Engineer: A serine in a loop of our target, arsenate reductase, sits among the hydrogen bonds at the site this nanobody is designed to cover.

The target sequence is MNIQIFGKSKCFDTKKAERYFKERRISFQSVDLLKYGISPGELKSVKNAVGLDALIDARHPDAALLTYLAYEEDKLEKLLEVPRLLKTPIVRNGRQATVGYCPEIWKDWS

The starting nanobody is QVQLVESGGGLVQAGGSLRLSCAASGRTSKLWIMGWYRQAPGKQRELVAAINYYGFTGYGDFVKGRFTISRGNAKNTVYLQMNSLSVEDTAVYYCAADPDGFGPIDSVTEEDFDYWGQGTQVTVSS

The two are predicted to dock like this:
């Protein structure tokens, strides 16, 4: 397993995800999404695993900016530029990914 | 277009230390992964160290704790502190960068790097 967690410091579910892997003695890389962002390659890999709509924090006031973009590539570029629009935690295990607190999926990861 | 320029190479006695630096110029976009490769005469080029924008690192097995990679994200700089050098460390050292950053740092391969420096010679004398 090679776990990465992209999260926000005040995101409750990010802390729950970190606790899930820590309690099971699974090592992980924790990335502060608002400080560092996420790379284009990593975001595209997550989108391929979970779909574009799952990445978007629809409750964010600025999420409406994405509705005016016609193409998926443009929405991804905007999410790279404005990481606060991403829903957290993003949890990766290689090409596998989840968004949100998903212990039922993580328990089956190898 | 990104241009990588290495500095800090030279001649050093066995047991000594050397610090390599690499600066990116041109476009100021993020270089999500930066690293160092080396090639000795008659050998294949091999990974020395890599570091991603988040600060996670990977090292070639031969490093055995002797080298430390670090980076300055604001200026896209990368450094290699080399301690306890031996004659086996004699090689040309290349700076490399990947602007896309696809996978975890421990899965990078030479083919992931789009930009390469010209290399700097490190020679370790006995």
């Amino acid at each position: 397993m090679n776990i990465q967690i992209f999260g926000k410091s005040k995101c409750f579910d990010t802390k729950k995800a970190e606790r899930y892997f820590k309690e099971r003695r699974i090592s992980f890389q924790s990335v502060d999404l608002l400080k560092y962002g996420i790379s284009p390659g990593e975001l595209k890999s997550v989108k391929n695993a979970v779909g574009l709509d799952a990445l978007i924090d629809a409750r964010h006031p600025d999420a409406a900016l994405l509705t005016y973009l016609a193409y998926e590539e443009d929405k991804l570029e905007k999410l790279l530029e404005v990481p606060r629009l991403l829903k957290t935690p993003i949890v990766r295990n290689g090409r596998q990914a989840t968004v949100g607190y998903c212990p039922e999926i993580w328990k089956d990861w190898s | 277009q990104v241009q990588l320029v290495e500095s800090g190479g030279g001649l050093v006695q066995a047991g000594g230390s050397l610090r390599l630096s690499c600066a990116a110029s041109g476009r100021t976009s993020k270089l999500w992964i930066m690293g160092w490769y080396r090639q000795a005469p008659g050998k294949q080029r091999e990974l020395v160290a890599a570091i991603n924008y988040y600060g996670f690192t990977g090292y070639g097995d031969f490093v055995k704790g002797r080298f430390t990679i670090s980076r300055g994200n604001a200026k896209n700089t990368v450094y290699l502190q080399m301690n306890s050098l031996s004659v086996e460390d004699t090689a040309v050292y290349y700076c490399a960068a990947d602007p896309d950053g696809f996978g975890p740092i421990d899965s990078v391969t030479e083919e992931d790097f789009d930009y390469w420096g010209q290399g700097t010679q490190v020679t370790v004398s006995s």

Analyst: Every structure and binding outcome here comes from computation, not measurement. Numbering runs sequentially along each chain, without an antibody scheme. That serine is the target's Ser39, and the binder reaches it with all three of its binding loops, CDR1, CDR2 and CDR3.

Engineer: The binder's Trp32, in CDR1, rests against the target's Ile38, Ser39 and Pro40. Does Trp32Phe gain or lose affinity compared with the start?

Analyst: It loses a great deal of predicted affinity, and no reliable bound arrangement emerges. Phenylalanine is still aromatic, but its smaller ring probably cannot cover that stretch of the target as tryptophan does. Trp32 stays.

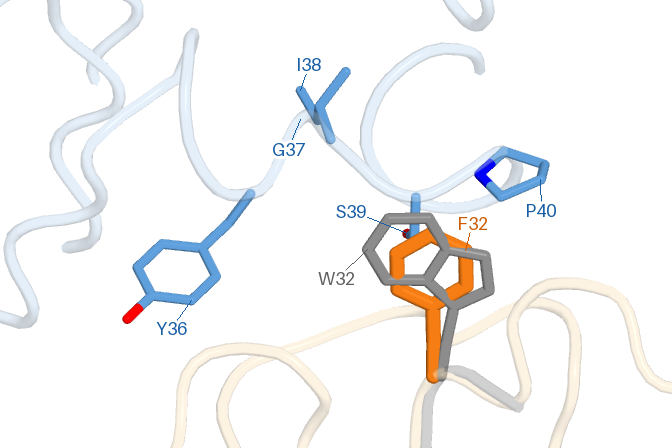
Trp32Phe beside target residues Tyr36 to Pro40, with the old side chain gray, the new one orange and the target blue. The close-ups each come from a single predicted structure, whose polar contacts are dashed; the discussion ignores those that don't recur across predictions.

Engineer: The binder's Gly58, in CDR2, has no lasting target contact, while Asp100, in CDR3, hydrogen-bonds through its backbone to the target's Ser39 and Gly41. Does Gly58His + Asp100Phe make it stick better?

Analyst: Yes, predicted binding improves, and this becomes the best design so far. His58 makes no consistent contact either, and Phe100 keeps the same backbone bonds, which need no particular side chain. The contacts don't explain the gain, and neither mutation can be credited alone.

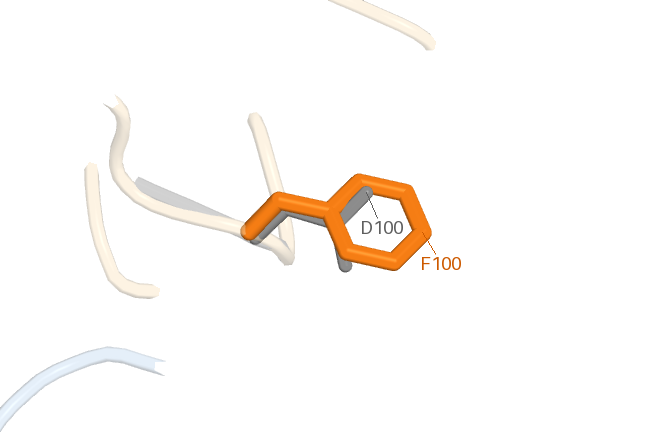
Asp100Phe, with no target residue near enough to draw.

Engineer: The binder's Tyr54, in CDR2, nestles against the target's Phe6, Val31, Tyr36 and Glu42, hydrogen-bonding to Glu42 and the Ser39 backbone. Its Gly103, in CDR3, grazes the target's Gln4, Glu42 and Arg92. Tell me what Tyr54Phe + Gly103Tyr does to affinity.

Analyst: It lowers predicted affinity sharply against the best design so far, leaving the binder's placement uncertain. Removing the hydroxyl at 54 would sacrifice side-chain hydrogen bonds, and a large ring at 103 may crowd the interface. Either could be responsible, and neither is kept.

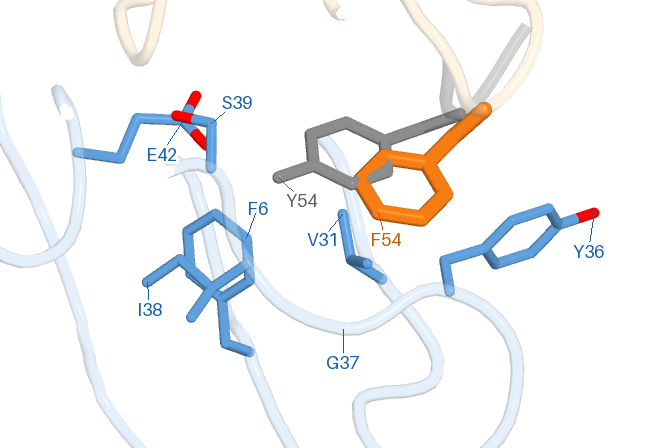
Tyr54Phe overlaid on the earlier pose, among target residues including Phe6, Val31, Tyr36, Ser39 and Glu42.

Engineer: Does Tyr54Pro, changing only that closely packed, hydrogen-bonded tyrosine, improve recognition of the target?

Analyst: No, modelled recognition becomes far worse, with no dependable complex. Proline has neither the aromatic ring nor the hydroxyl, and its constrained backbone may also distort CDR2.

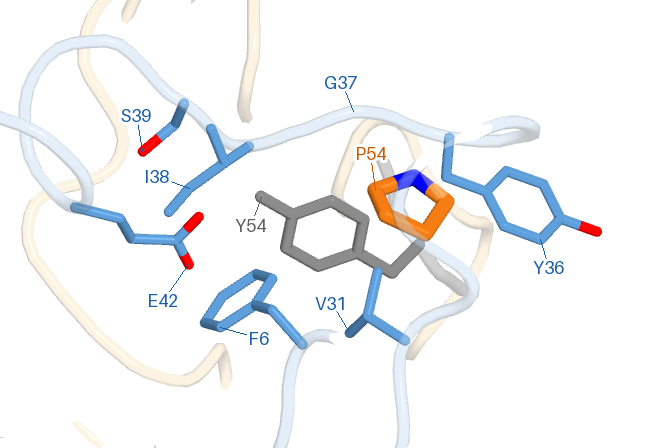
Tyr54Pro with the target's Phe6, Val31, Tyr36 to Ser39, and Glu42.

Engineer: The binder's Asp106, in CDR3, hydrogen-bonds to the target's Asn2. If we swap in Asp106Asn, does it hold on any differently?

Analyst: Not really; the predicted hold is about the same, so Asp106 stays. Asn106 also bonds to Asn2. The two side chains are similar in shape and both accept hydrogen bonds, which suggests this contact does not need a negative charge.

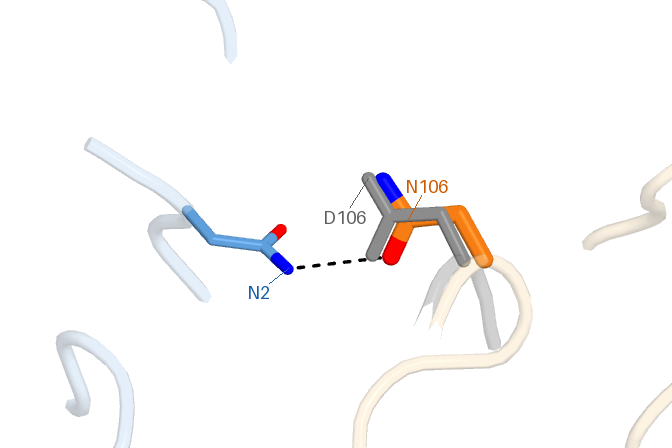
Asp106Asn next to the target's Asn2.

Engineer: Back at the binder's Tyr54, the target neighbours Phe6, Val31 and Tyr36 offer a hydrophobic surface. Is the Tyr54Leu variant a stronger binder than the best design so far?

Analyst: No, it is predicted to be much weaker and finds no convincing position on the target. Leucine is hydrophobic, but its side chain cannot hydrogen-bond to the target's Glu42 or Ser39. This spot seems to need both tyrosine's flat ring and its polar tip.

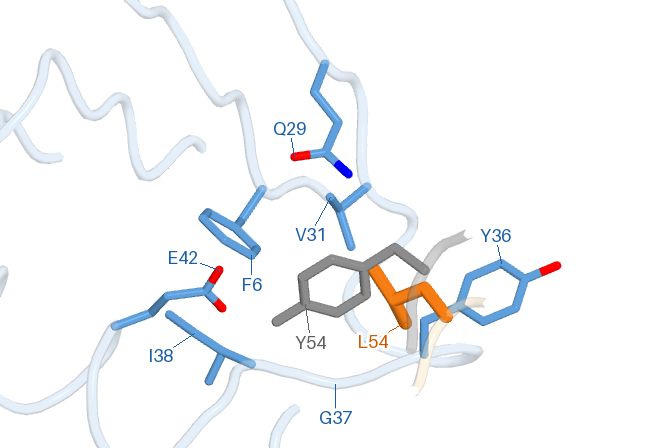
Tyr54Leu among target residues including Phe6, Gln29, Val31, Tyr36 and Glu42.

Engineer: Consider Gly103Arg, at the binder glycine that brushes the target's Gln4, Glu42 and Arg92. Does it gain or lose affinity?

Analyst: It loses heavily in computed affinity, and its contacts cannot be assigned with confidence. A long side chain probably lacks room here, and its positive charge may be unwelcome beside the target's Arg92. The mutation is dropped.

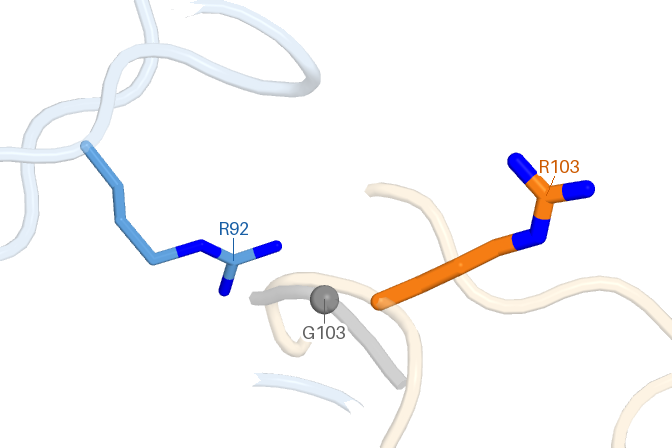
Gly103Arg near the target's Arg92.

Engineer: Tyr54Phe + Phe56Arg removes the binder's hydroxyl near the target's Glu42 and replaces a CDR2 ring lying against the target's Gln29. Does that help it stick?

Analyst: No, predicted binding is far worse, with no trustworthy docking. Both variants containing Tyr54Phe fare badly, which fits a role for the hydroxyl. Each has a second mutation, though, and losing the ring at 56 could also be costly.

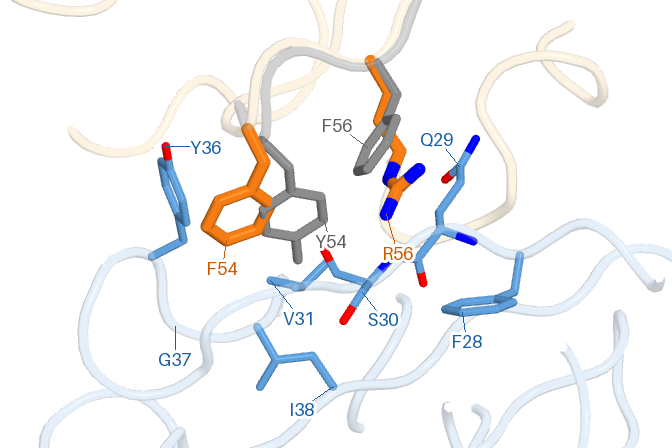
Tyr54Phe + Phe56Arg overlaid on the earlier pose, with target residues Phe28 to Val31 and Tyr36 to Ile38.

Engineer: The binder's Asp106 bonds to the target's Asn2, and neighbouring Ser107 just reaches that same residue. What does Asp106Lys + Ser107Gly do to affinity?

Analyst: It lowers expected affinity, so the best design so far stands. Lys106 only skims Asn2, without the hydrogen bond, and Gly107 has no persistent contact. Short polar side chains probably suit this edge better, although the added flexibility of glycine may also contribute.

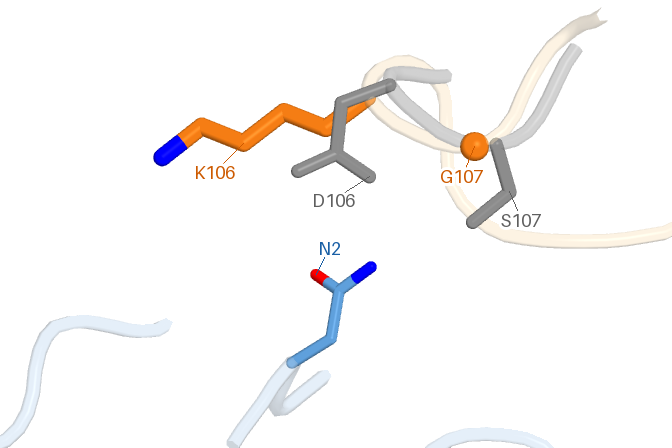
Asp106Lys + Ser107Gly beside the target's Asn2.

Engineer: In CDR2, the binder's Asn52 lightly touches the target's Gln29, where Phe56 also leans. Does Asn52His + Phe56Leu improve recognition?

Analyst: No, predicted recognition worsens greatly, and the binding geometry is unresolved. Histidine may be too bulky at 52, or leucine may lack the flat face that suits Gln29. This variant cannot separate the two, and both are discarded.

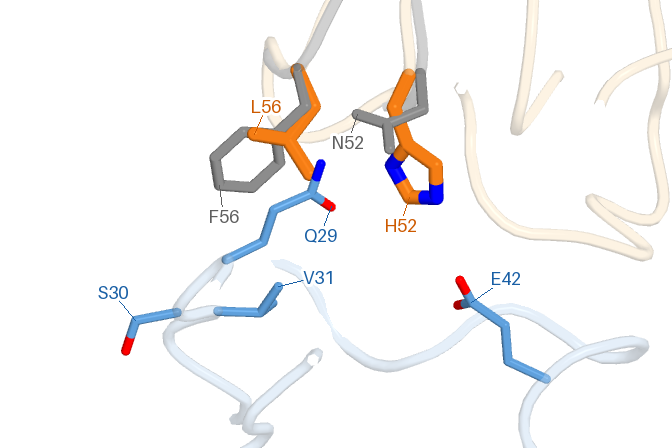
Asn52His + Phe56Leu overlaid on the earlier pose, with the target's Gln29, Ser30, Val31 and Glu42.

Engineer: In CDR3, the binder's Pro99 grazes the target's Pro40, and its Pro104 sits against the target's Asn2 and Gln4. With Pro99Leu + Pro104Asn, does it hold on differently?

Analyst: Yes, it is predicted to lose much of its hold, with no well-defined bound position. Prolines restrict the backbone, so replacing them may loosen the loop as well as disturb the packing at 104. Both stay, though their separate contributions are unknown.

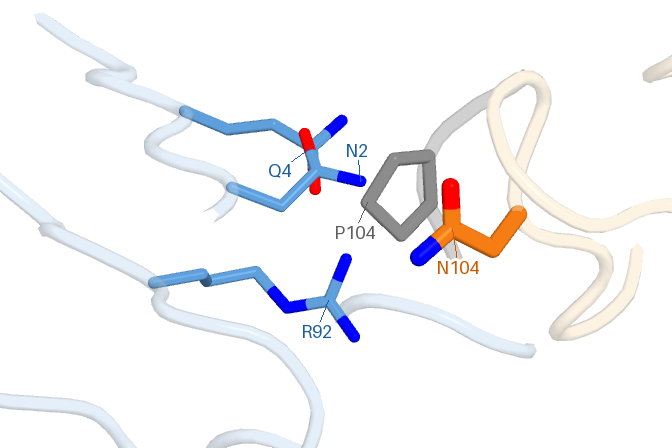
Pro104Asn overlaid on the earlier pose, near the target's Asn2, Gln4 and Arg92.

Engineer: Phe56Arg + Phe100Asn changes the binder's ring against the target's Gln29 and the residue whose backbone bonds to the target's Ser39 and Gly41. Is this variant stronger than the best design so far?

Analyst: No, it is computed to be far weaker and yields no credible complex. Asparagine could in principle keep those backbone bonds, so suspicion falls on position 56. Every variant replacing Phe56 does poorly, but none replaces it alone.

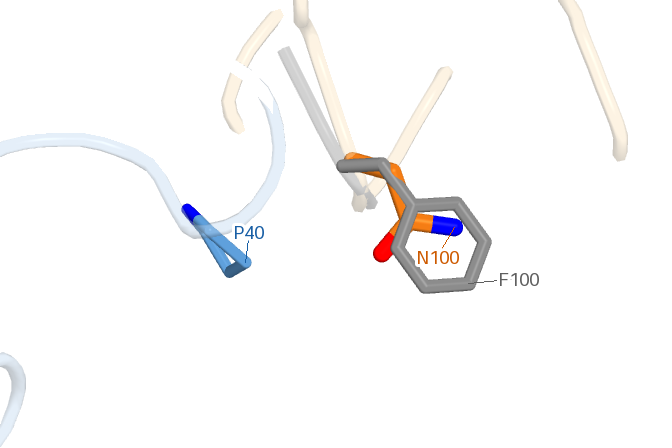
Phe100Asn overlaid on the earlier pose, beside the target's Pro40.

Engineer: Take the binder's Gly103 again, with its faint contacts to the target's Gln4, Glu42 and Arg92. Does Gly103Ser gain or lose affinity?

Analyst: It gains predicted affinity and joins His58 and Phe100 in the best design so far. Ser103 has no stable target contact itself, but the binder's Phe100 now settles against the target's Pro40 and Gly41. The benefit may be indirect, with serine small enough to fit while steadying a loop that glycine leaves flexible.

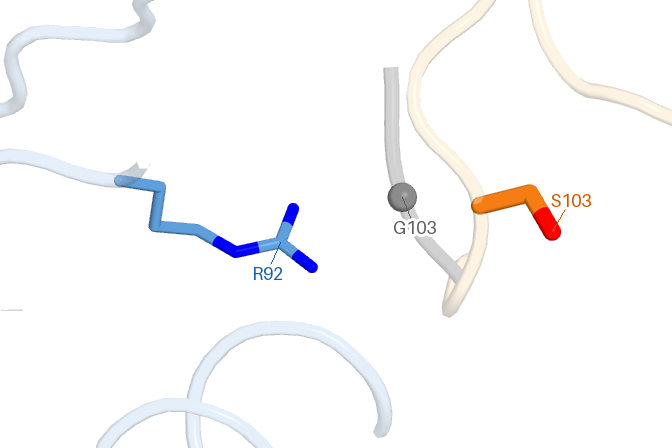
Gly103Ser near the target's Arg92.

Engineer: In this design the binder's Asp106 still hydrogen-bonds to the target's Asn2. Does Asp106Asn make it stick better here?

Analyst: Yes, modelled binding improves, and the mutation is carried forward. Asn106 keeps the bond, and the binder's Ser107 now hydrogen-bonds to Asn2 as well. The same mutation is neutral with glycine at 103, so Ser103 may position the loop to take advantage of it.

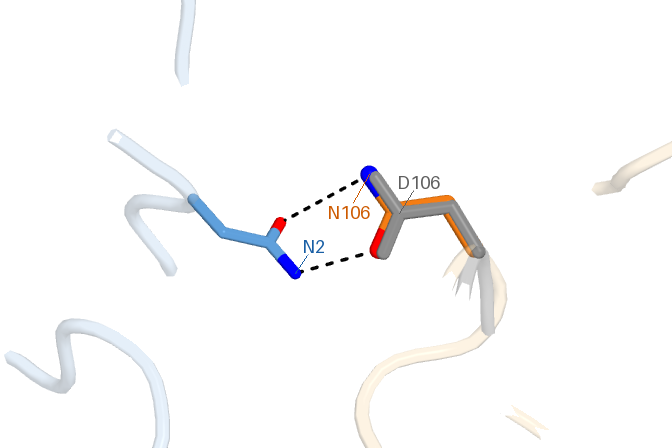
Asp106Asn with the target's Asn2.

Engineer: The binder's Gly101, in CDR3, makes a backbone hydrogen bond to the target's Ser39. Tell me what Gly101Arg does to affinity.

Analyst: It lowers predicted affinity drastically, and no clear binding mode remains. Glycine permits close approach and unusual backbone angles, either of which this bond may need. Gly101 is retained.

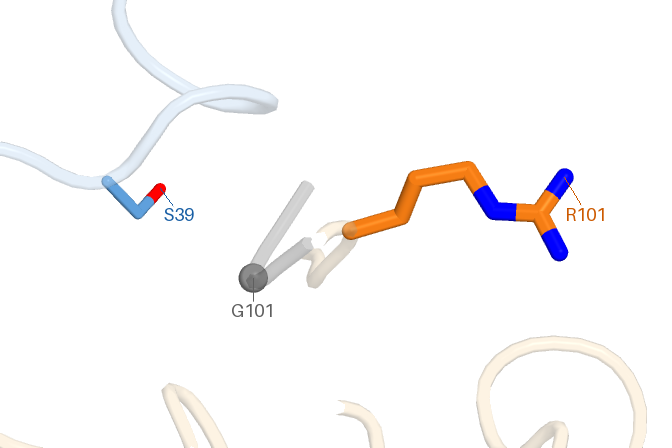
Gly101Arg overlaid on the earlier pose, beside the target's Ser39.

Engineer: The binder's Phe100 has its backbone bonds to the target's Ser39 and Gly41. Its Phe102, also in CDR3, lies against the target's Gly41 and Ser45, with a backbone bond to Arg92. Does Phe100Asp + Phe102Glu improve recognition?

Analyst: Yes, predicted recognition improves, and both mutations are kept. Asp100 preserves the backbone bonds and adds a hydrogen bond to the Gly41 backbone. Glu102 makes the same contacts as phenylalanine, so they evidently need no aromatic ring. Negative charge may suit the target's nearby Arg92 and the start of the helix at Pro40 and Gly41, but neither mutation is tested alone.

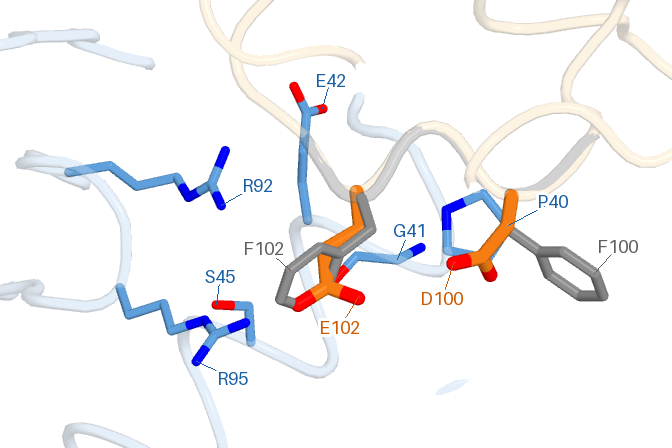
Phe100Asp + Phe102Glu with the target's Pro40, Gly41, Glu42, Ser45, Arg92 and Arg95.

Engineer: Which design ranks highest overall?

Analyst: That last variant, which is predicted to bind far better than the start. It carries Gly58His + Phe102Glu + Gly103Ser + Asp106Asn, with position 100 back at its starting aspartate.

Its sequence is QVQLVESGGGLVQAGGSLRLSCAASGRTSKLWIMGWYRQAPGKQRELVAAINYYGFTHYGDFVKGRFTISRGNAKNTVYLQMNSLSVEDTAVYYCAADPDGESPINSVTEEDFDYWGQGTQVTVSS

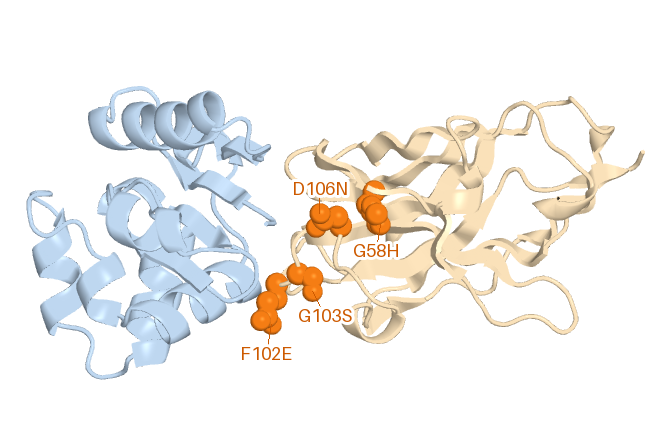
The whole final complex, with the target pale blue, the binder pale orange and side chains that differ from the start as orange spheres.

Engineer: What does this target want from a binder?

Analyst: The predictions favor aromatic side chains in CDR1 and CDR2. The clearest cases are Trp32, covering the target's Ile38 to Pro40, and Tyr54, combining hydrophobic packing with hydrogen bonds to the target's Ser39 and Glu42. Phe56 against the target's Gln29 looks worth keeping, on evidence from paired mutations only. Tyr53 meets the target's Tyr36 but is never varied.

In CDR3, they favor a backbone that can bond to the target's Ser39, Gly41 and Arg92, with glycine at 101, acidic residues together at 100 and 102, and a small serine at 103. Pro104 and the short polar Asn106 and Ser107 then engage the target's Asn2. They argue against shrinking the aromatics at 32 and 54, putting bulky side chains at 101 or 103, replacing both CDR3 prolines, or pairing lysine at 106 with glycine at 107.